# Interface replacements in a minibinder against TsaE

The site on the tRNA threonylcarbamoyladenosine biosynthesis protein TsaE from Synergistales posed a mixed chemical problem. It presented a strand with backbone groups available for hydrogen bonding, amid aromatic rings, arginines and acidic side chains. A binder had to cover the nonpolar surfaces while accommodating charges of both signs.

Target sequence: MNKPLPESAPICVVHSRSEEETWRLGALLSKKLSDGITILLFGGLGVGKTAFVRGFCEALGFLRVRSPSFTLVNRYRAGEREIIHSDLYRLEEGDIDDLDLQGEETGKSVLFIEWAERTHFFSDRALIAVHIAAPDMLNHPERRTFEFYAKNPEGRKVLSPLKKIIEEEFPL

Starting 76-residue minibinder: GNGRWERLTFAEAVALMHEHLEPDVADRFAADAAEAAAAGLDLAVELSDSRGRLVRFDVYFDRPSGLYNVKVTQLR

Predicted starting complex, target first:
Amino acid sequence: MNKPLPESAPICVVHSRSEEETWRLGALLSKKLSDGITILLFGGLGVGKTAFVRGFCEALGFLRVRSPSFTLVNRYRAGEREIIHSDLYRLEEGDIDDLDLQGEETGKSVLFIEWAERTHFFSDRALIAVHIAAPDMLNHPERRTFEFYAKNPEGRKVLSPLKKIIEEEFPL
Amino acid sequence: GNGRWERLTFAEAVALMHEHLEPDVADRFAADAAEAAAAGLDLAVELSDSRGRLVRFDVYFDRPSGLYNVKVTQLR
């Protein structure tokens, strides 16, 4: 299950004009993803990952999900739904293995992994990557660009049908 | 840790966190646990304990009793 050498083109590119739009993008994705998924988040500190994750989680009724800061992995559960959030920024290679993140890919869990470039994460379930950038810090510091990539065939199956829906909700 | 569930008041849960974690980490985790409980969420975290070992805390607030069910497990 090795990753292809070059990354293919993104399935979808979204331009967000505000933190609220970033929140809405997260919320839209959570509404369309009903099964377990792993979401790799790429982007610098303060780029908007928090608003995106909050939108996703709050739309599922998870109102107090926190990104890891002093922890390595945070897990929140309500009924059969589970949100798992890991940040690999500070981890050494051996620490990543000890966390057994592939073991967290169970049932209908949603696993967010920040700083995923620190590892070659592979998955048998849907795996997607979200790259977040601030395209115009000088004139429009609130704007963000989101690029969505499928990282495996299962990720493509869930993400490809959403392209039209996302583009209709977030027109260029 | 022993991996057994304990039914604790909040103060007792905080004391258990201090037994395993650096004081500032224990205080922050206690706050997060209280916020999760208020939001109706079970919380589990994995982190380094005060001896540098990887541990897992599972925290479940039982609203009828007003007690926290807490389990501490040492991971490898």

All structures were computed rather than measured, so every effect on binding is a prediction. Each design made replacements in the incumbent, the best binder up to that point.

## 1. F29I and L41F

The F29I/L41F variant's predicted grip on the target was far looser than that of the starting design, which remained the incumbent. In the binder's second helix, F29 had rested against target F70, whereas I29 only grazed target T71. The loop residue F41 kept the leucine's contacts with target F62 and Y76. Binder D32 and L47 also lost target F70, and binder A39 lost target R64. Uncovering the F70 ring was a plausible cause, although the replacements were not tested separately.

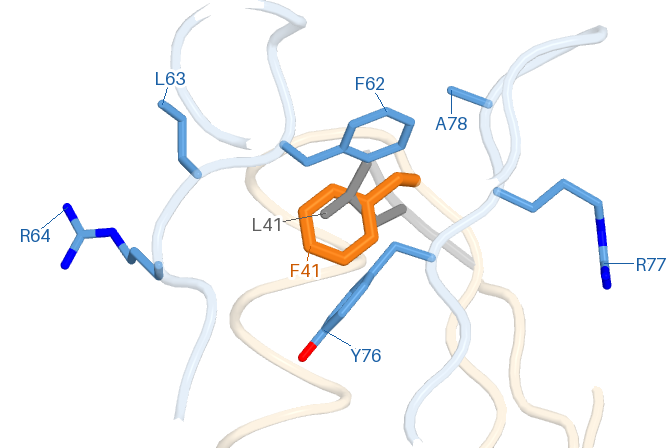
L41F near target F62, L63, R64 and Y76, with the old side chain in gray, the new one in orange and target residues in blue. Throughout, dashed lines are the polar contacts of just the one model drawn; only those that persist from model to model count as bonds in the text.

## 2. E35N and A39K

Bearing E35N and A39K, the binder was predicted to bind much less strongly, and neither was kept. In the incumbent's second helix, E35 formed a salt bridge with target R66, and A39 lay against target R64. The variant could not be placed reliably on the target. Removing an acid and adding a lysine beside these arginines may have made the local charge unfavorable.

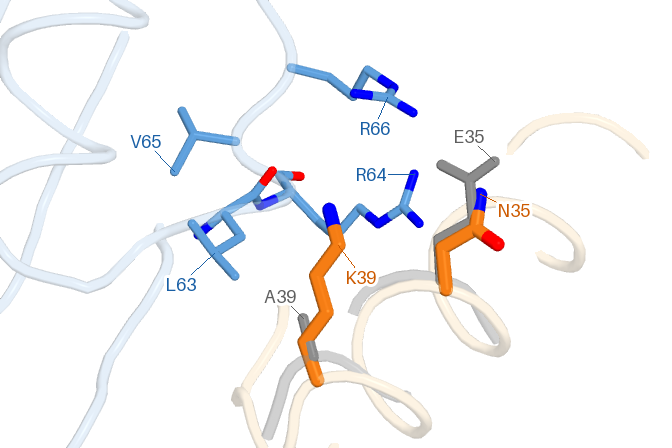
E35N and A39K laid onto the earlier design's pose, beside target L63, R64, V65 and R66.

## 3. E35N and A44S

Carrying E35N and A44S, the binder formed a modelled interaction that roughly matched the incumbent's and did not displace it. Binder N35 gave up the salt bridge to target R66 and leaned on target R64. In the binder's second strand, S44 preserved the alanine's backbone hydrogen bond and packing with target R75, although binder E46 and R56 stopped packing against that arginine. The tolerance of E35N here suggested that A39K had been the greater liability in design 2.

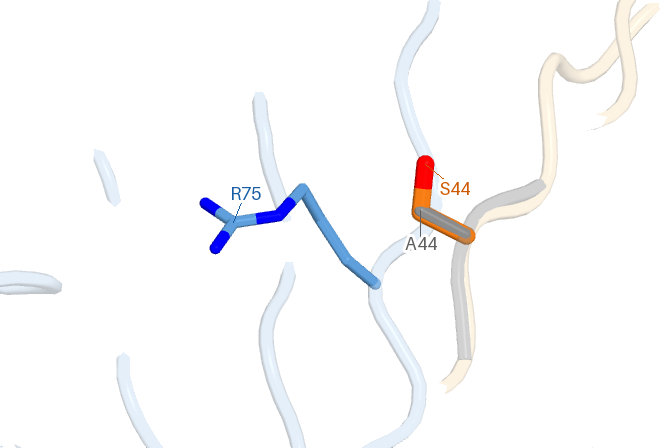
A44S beside target R75.

## 4. V25F and D42W

The V25F/D42W variant's computed hold was far weaker than the incumbent's, and the pair was dropped. V25, in the binder's second helix, had touched target F70. D42, in its second strand, had engaged target R77 through a backbone hydrogen bond, packing and a salt bridge. No dependable model of the new complex emerged, so crowding near F70 and loss of the charge pair both remained possible explanations.

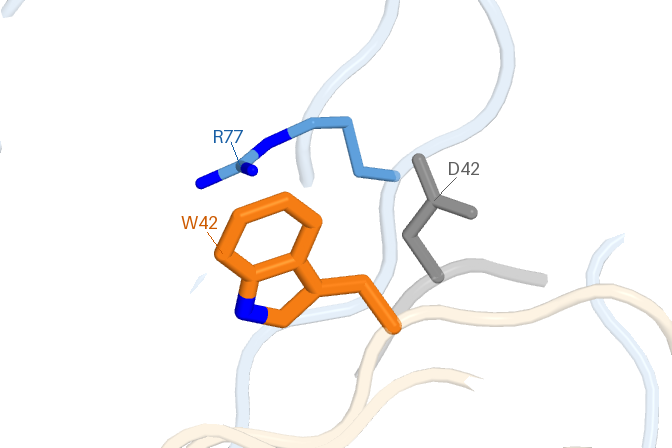
D42W beside target R77.

## 5. R28E and R56Q

With R28E and R56Q, the binder was expected to bind far less strongly, and the incumbent stood. The binder's helical R28 had lain against target F70, while R56, in its third strand, had contacted target R75 despite their like charges. The variant's binding mode was uncertain. Any relief of repulsion may have been outweighed by losing the packing that long arginine side chains provide.

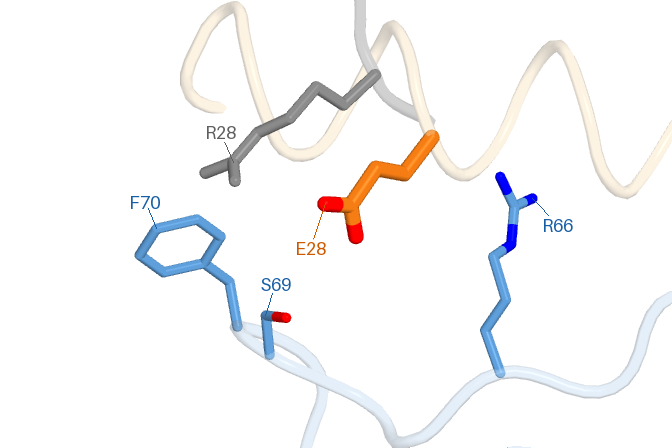
R28E near target R66, S69 and F70.

## 6. V25W

Carrying V25W alone, the binder formed a predicted interaction far weaker than the incumbent's, so valine stayed. V25 had sat against target F70, but the tryptophan variant had no well-defined position on the target. The large indole probably did not fit where the compact valine did, a reading also consistent with the V25F result in design 4.

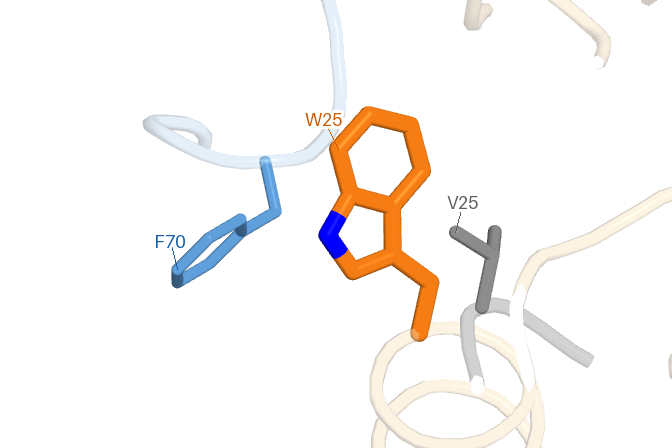
V25W beside target F70.

## 7. D42W and L43Q

The modelled grip of the D42W/L43Q variant was much looser, and it was set aside. These neighbors in the binder's second strand had supplied a salt bridge to target R77 and a nonpolar contact with target Y76, respectively. The new contacts could not be assigned with confidence. Both designs containing D42W fared badly, which suggested a role for the acid without isolating it.

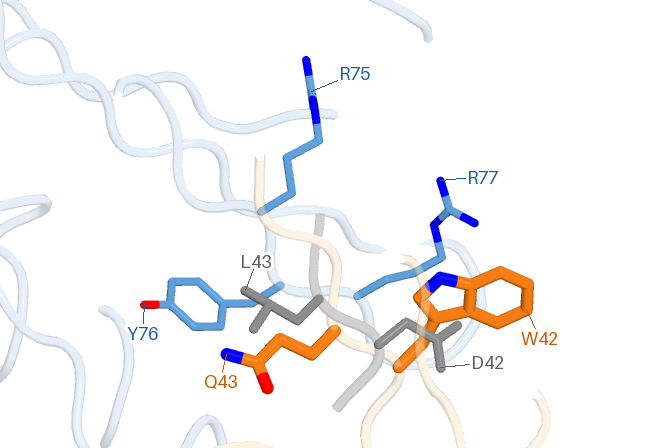
D42W and L43Q alongside target R75, Y76 and R77.

## 8. R56M and R76M

Bearing R56M and R76M, the binder was computed to bind much less strongly, and both arginines were retained. Binder R56 had rested on target R75, while binder R76, at the end of the fourth strand, had only brushed target D98. The variant yielded no trustworthy bound arrangement, and these modest original contacts did not readily explain so large a loss.

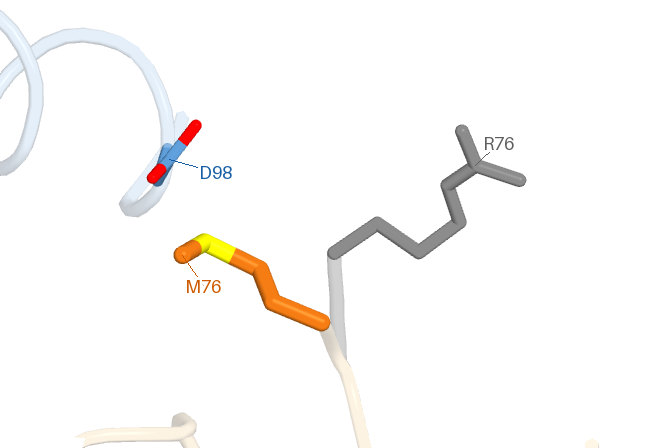
R76M laid onto the earlier design's pose, beside target D98.

## 9. Y60E

Carrying Y60E, the binder formed a stronger predicted interaction, and this design became the incumbent. Y60, in the binder's third strand, had made no persistent contact with the target, whereas E60 formed a salt bridge with target R77. The gain probably came from placing another carboxylate by an arginine already paired with binder D42.

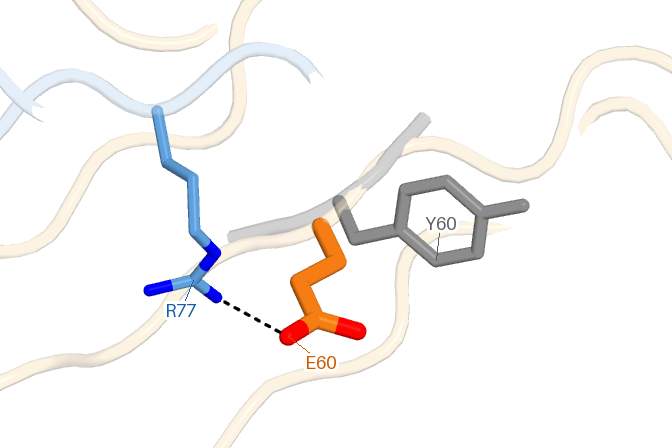
Y60E beside target R77.

## 10. A39D and R76H

The A39D/R76H variant's predicted grip was far looser than the new incumbent's, and neither replacement advanced. Binder D39 turned a simple contact with target R64 into a salt bridge. However, binder R76, which in this incumbent lay against target D98 and formed a salt bridge with it, became a histidine that scarcely reached it. Losing that pair may have outweighed the new one, though a cost of the aspartate itself could not be excluded.

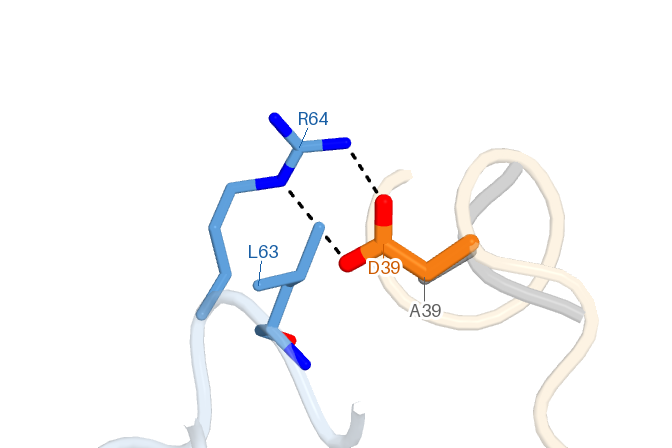
A39D beside target L63 and R64.

## 11. A44S and S48W

Bearing A44S and S48W, the binder was predicted to bind more strongly, and both joined Y60E in the incumbent. S44 kept the alanine's backbone hydrogen bond and packing with target R75. Further along the binder's second strand, S48 had lacked a stable partner, whereas W48 lay against target L72 and D95. Surface buried by the indole was the likelier source of the gain, although S48W was never tested alone.

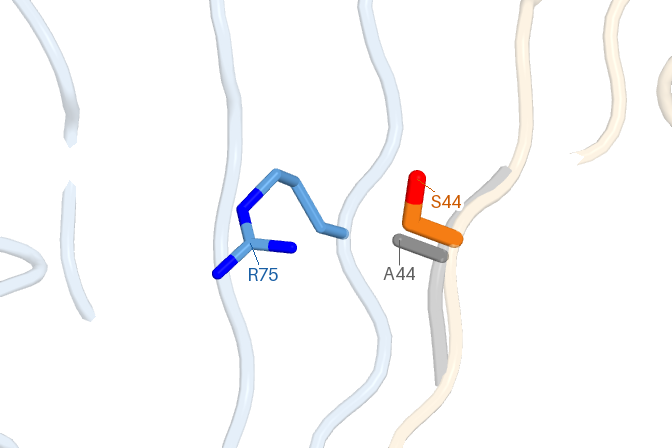
A44S next to target R75.

## 12. L41W and R76Y

With L41W and R76Y, the binder's computed interaction was weaker than the incumbent's, and the pair was not kept. Binder W41 held on to target F62 and Y76, reached target V65 and hydrogen bonded to the backbone of target L63. Binder Y76 still touched target D98 but could not form the salt bridge.

Elsewhere, binder S44 gained a hydrogen bond to target R77, while binder A36, A39 and V45 parted from target Y76, R64 and N74, respectively. The added contacts apparently did not compensate for the lost charge pair and disturbed packing.

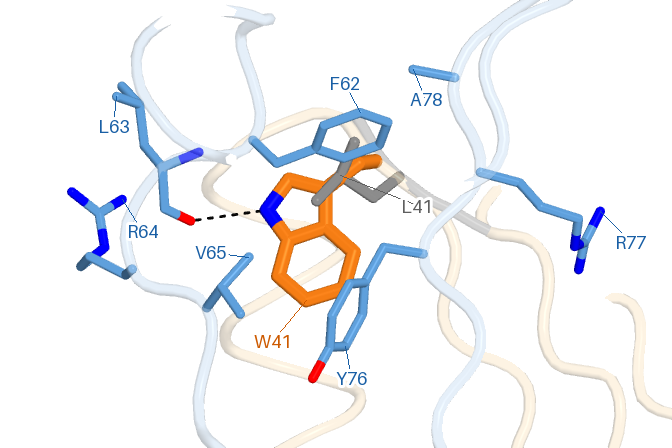
L41W among target residues including F62, L63, V65 and Y76.

## 13. L47I

The L47I variant's modelled grip was about as tight as before, and leucine was retained. Either side chain at this position in the binder's second strand contacted target F70 and T71. The patch seemed to tolerate different branching when size and hydrophobicity were conserved.

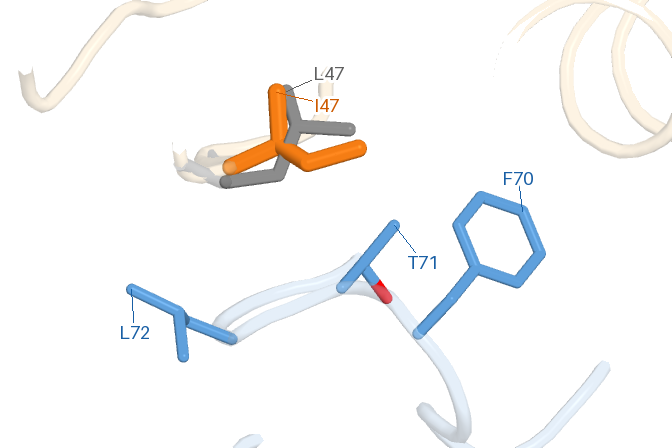
L47I beside target F70, T71 and L72.

## 14. S44Y

Bearing S44Y, the binder was expected to bind far less strongly, so serine stayed. Binder Y44 maintained the backbone hydrogen bond and packing with target R75 and also reached target R77, but binder E46 lost its salt bridge to target R75. Since alanine and serine were both accommodated, the bulky ring probably disrupted the arrangement of these arginines.

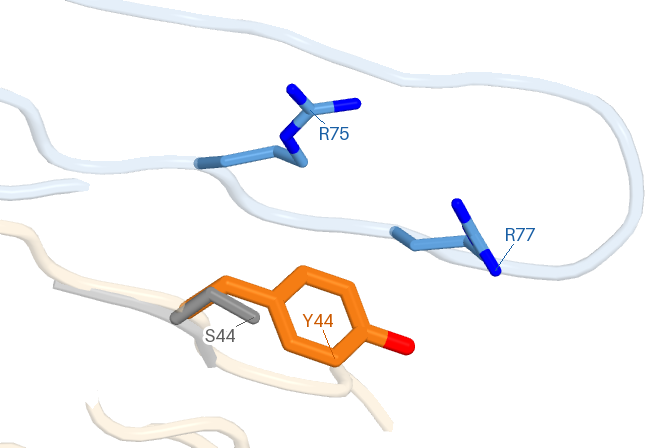
S44Y beside target R75 and R77.

## 15. A39Y

Carrying A39Y, the binder formed a predicted interaction about equal to the incumbent's, and the replacement was not adopted. Binder Y39 kept the contact with target R64, added a hydrogen bond to it and touched target L63. These additions brought no clear benefit, perhaps because ordering and desolvating the side chains offset them.

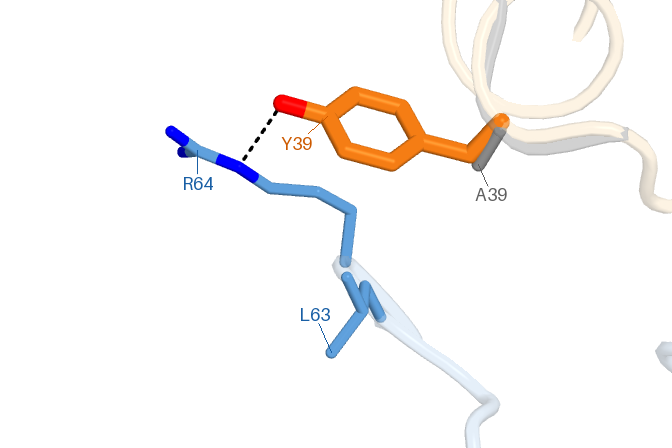
A39Y beside target L63 and R64.

## 16. E35V and L47Q

The E35V/L47Q variant's computed hold was far looser, leaving the incumbent in place. Binder V35 exchanged the salt bridge with target R66 for contact with target R64, and binder Q47 kept target T71 but lost F70. Binder A36 and A39 also separated from target Y76 and R64. A similar exchange at position 35 had been tolerated in design 3, so the polar glutamine beside F70 was the more likely, though unproven, cause.

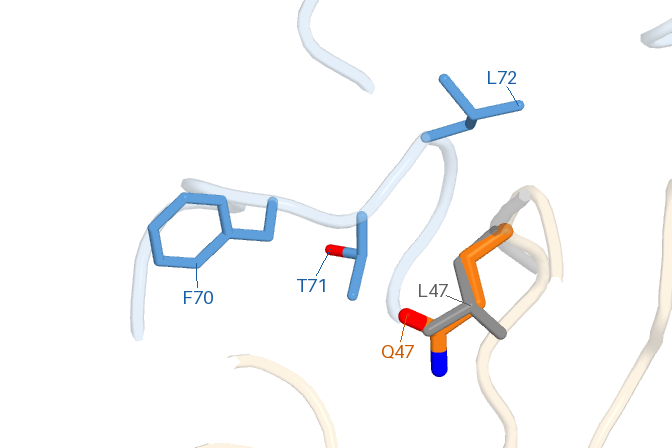
L47Q beside target F70, T71 and L72.

## 17. D32Q and E46K

Bearing D32Q and E46K, the binder was predicted to bind more strongly, and this design became the incumbent. In the binder's second helix, D32 had touched target F70; the longer, neutral Q32 instead lay against target R66 and hydrogen bonded to target N74 and Y76.

In the binder's second strand, E46 had formed a salt bridge with target R75 but sat close to the like charge of target E104. K46 paired with E104 instead and hydrogen bonded to the backbone of target L99, while preserving the backbone bonds to target L72 and V73 and the packing against V73. Both the amide's hydrogen bonds and the switch from repulsion to attraction could have contributed.

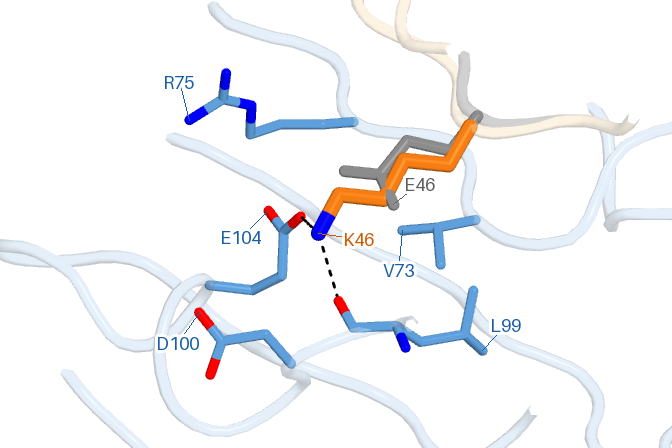
E46K among target V73, R75, L99, D100 and E104.

## 18. A39Y and E60D

Carrying A39Y and E60D, the binder formed a modelled interaction that approximately matched the incumbent's, and neither was adopted. Binder Y39 contacted target F62 and L63 in place of R64, and binder E35 and L41 also gained contact with L63. Binder D60 preserved the salt bridge to target R77, suggesting that charge mattered more there than side-chain length.

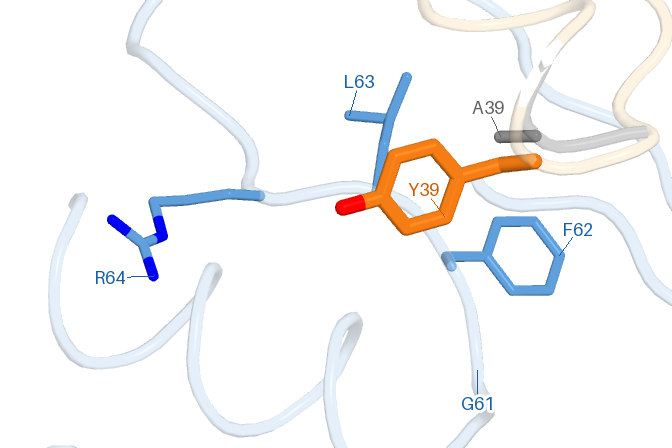
A39Y near target G61, F62, L63 and R64.

## The final design and the preferences of the site

Design 17 was the best overall, combining D32Q, A44S, E46K, S48W and Y60E. Its predicted binding was far stronger than that of the starting design, and its interface was modelled with confidence.

Final sequence: GNGRWERLTFAEAVALMHEHLEPDVADRFAAQAAEAAAAGLDLSVKLWDSRGRLVRFDVEFDRPSGLYNVKVTQLR

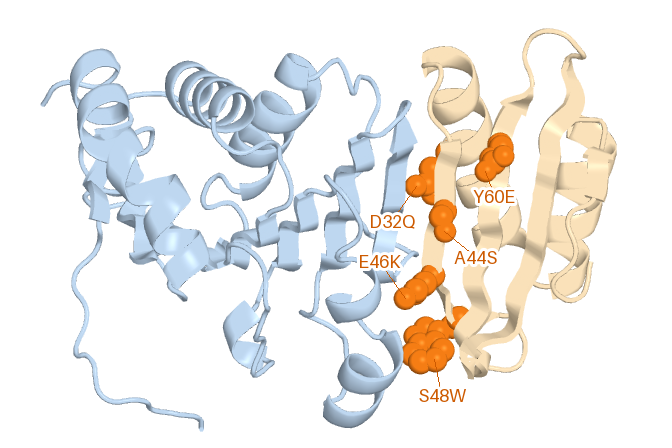
The final complex, with the target in pale blue, the binder in pale orange and the side chains that differ from the start as orange spheres.

The predictions favored a binder whose second strand paired with the target's strand from L72 to R77, through the backbone of binder positions 42, 44 and 46. Around that pairing, binder V25, R28, F29 and a leucine or isoleucine at 47 covered target F70, while binder A36, L41 and L43 covered target Y76. Binder W48 and L54 extended the nonpolar contact toward target D95 and L99, and Q32 supplied an amide for hydrogen bonding.

The favored charges were matched locally, with acids at binder positions 42 and 60 facing target R77, lysine at 46 facing target E104, and arginine at 76 facing target D98. The salt bridge from binder position 35 appeared dispensable, and tyrosine at 39 offered no clear advantage over alanine. The predictions argued most directly against large aromatics at binder positions 25 and 44. On the less certain evidence of paired replacements, they also disfavored charge at 39, aromatics at 41, polar side chains at 43 and 47, and removal of the binder's F29, D42 or interface arginines.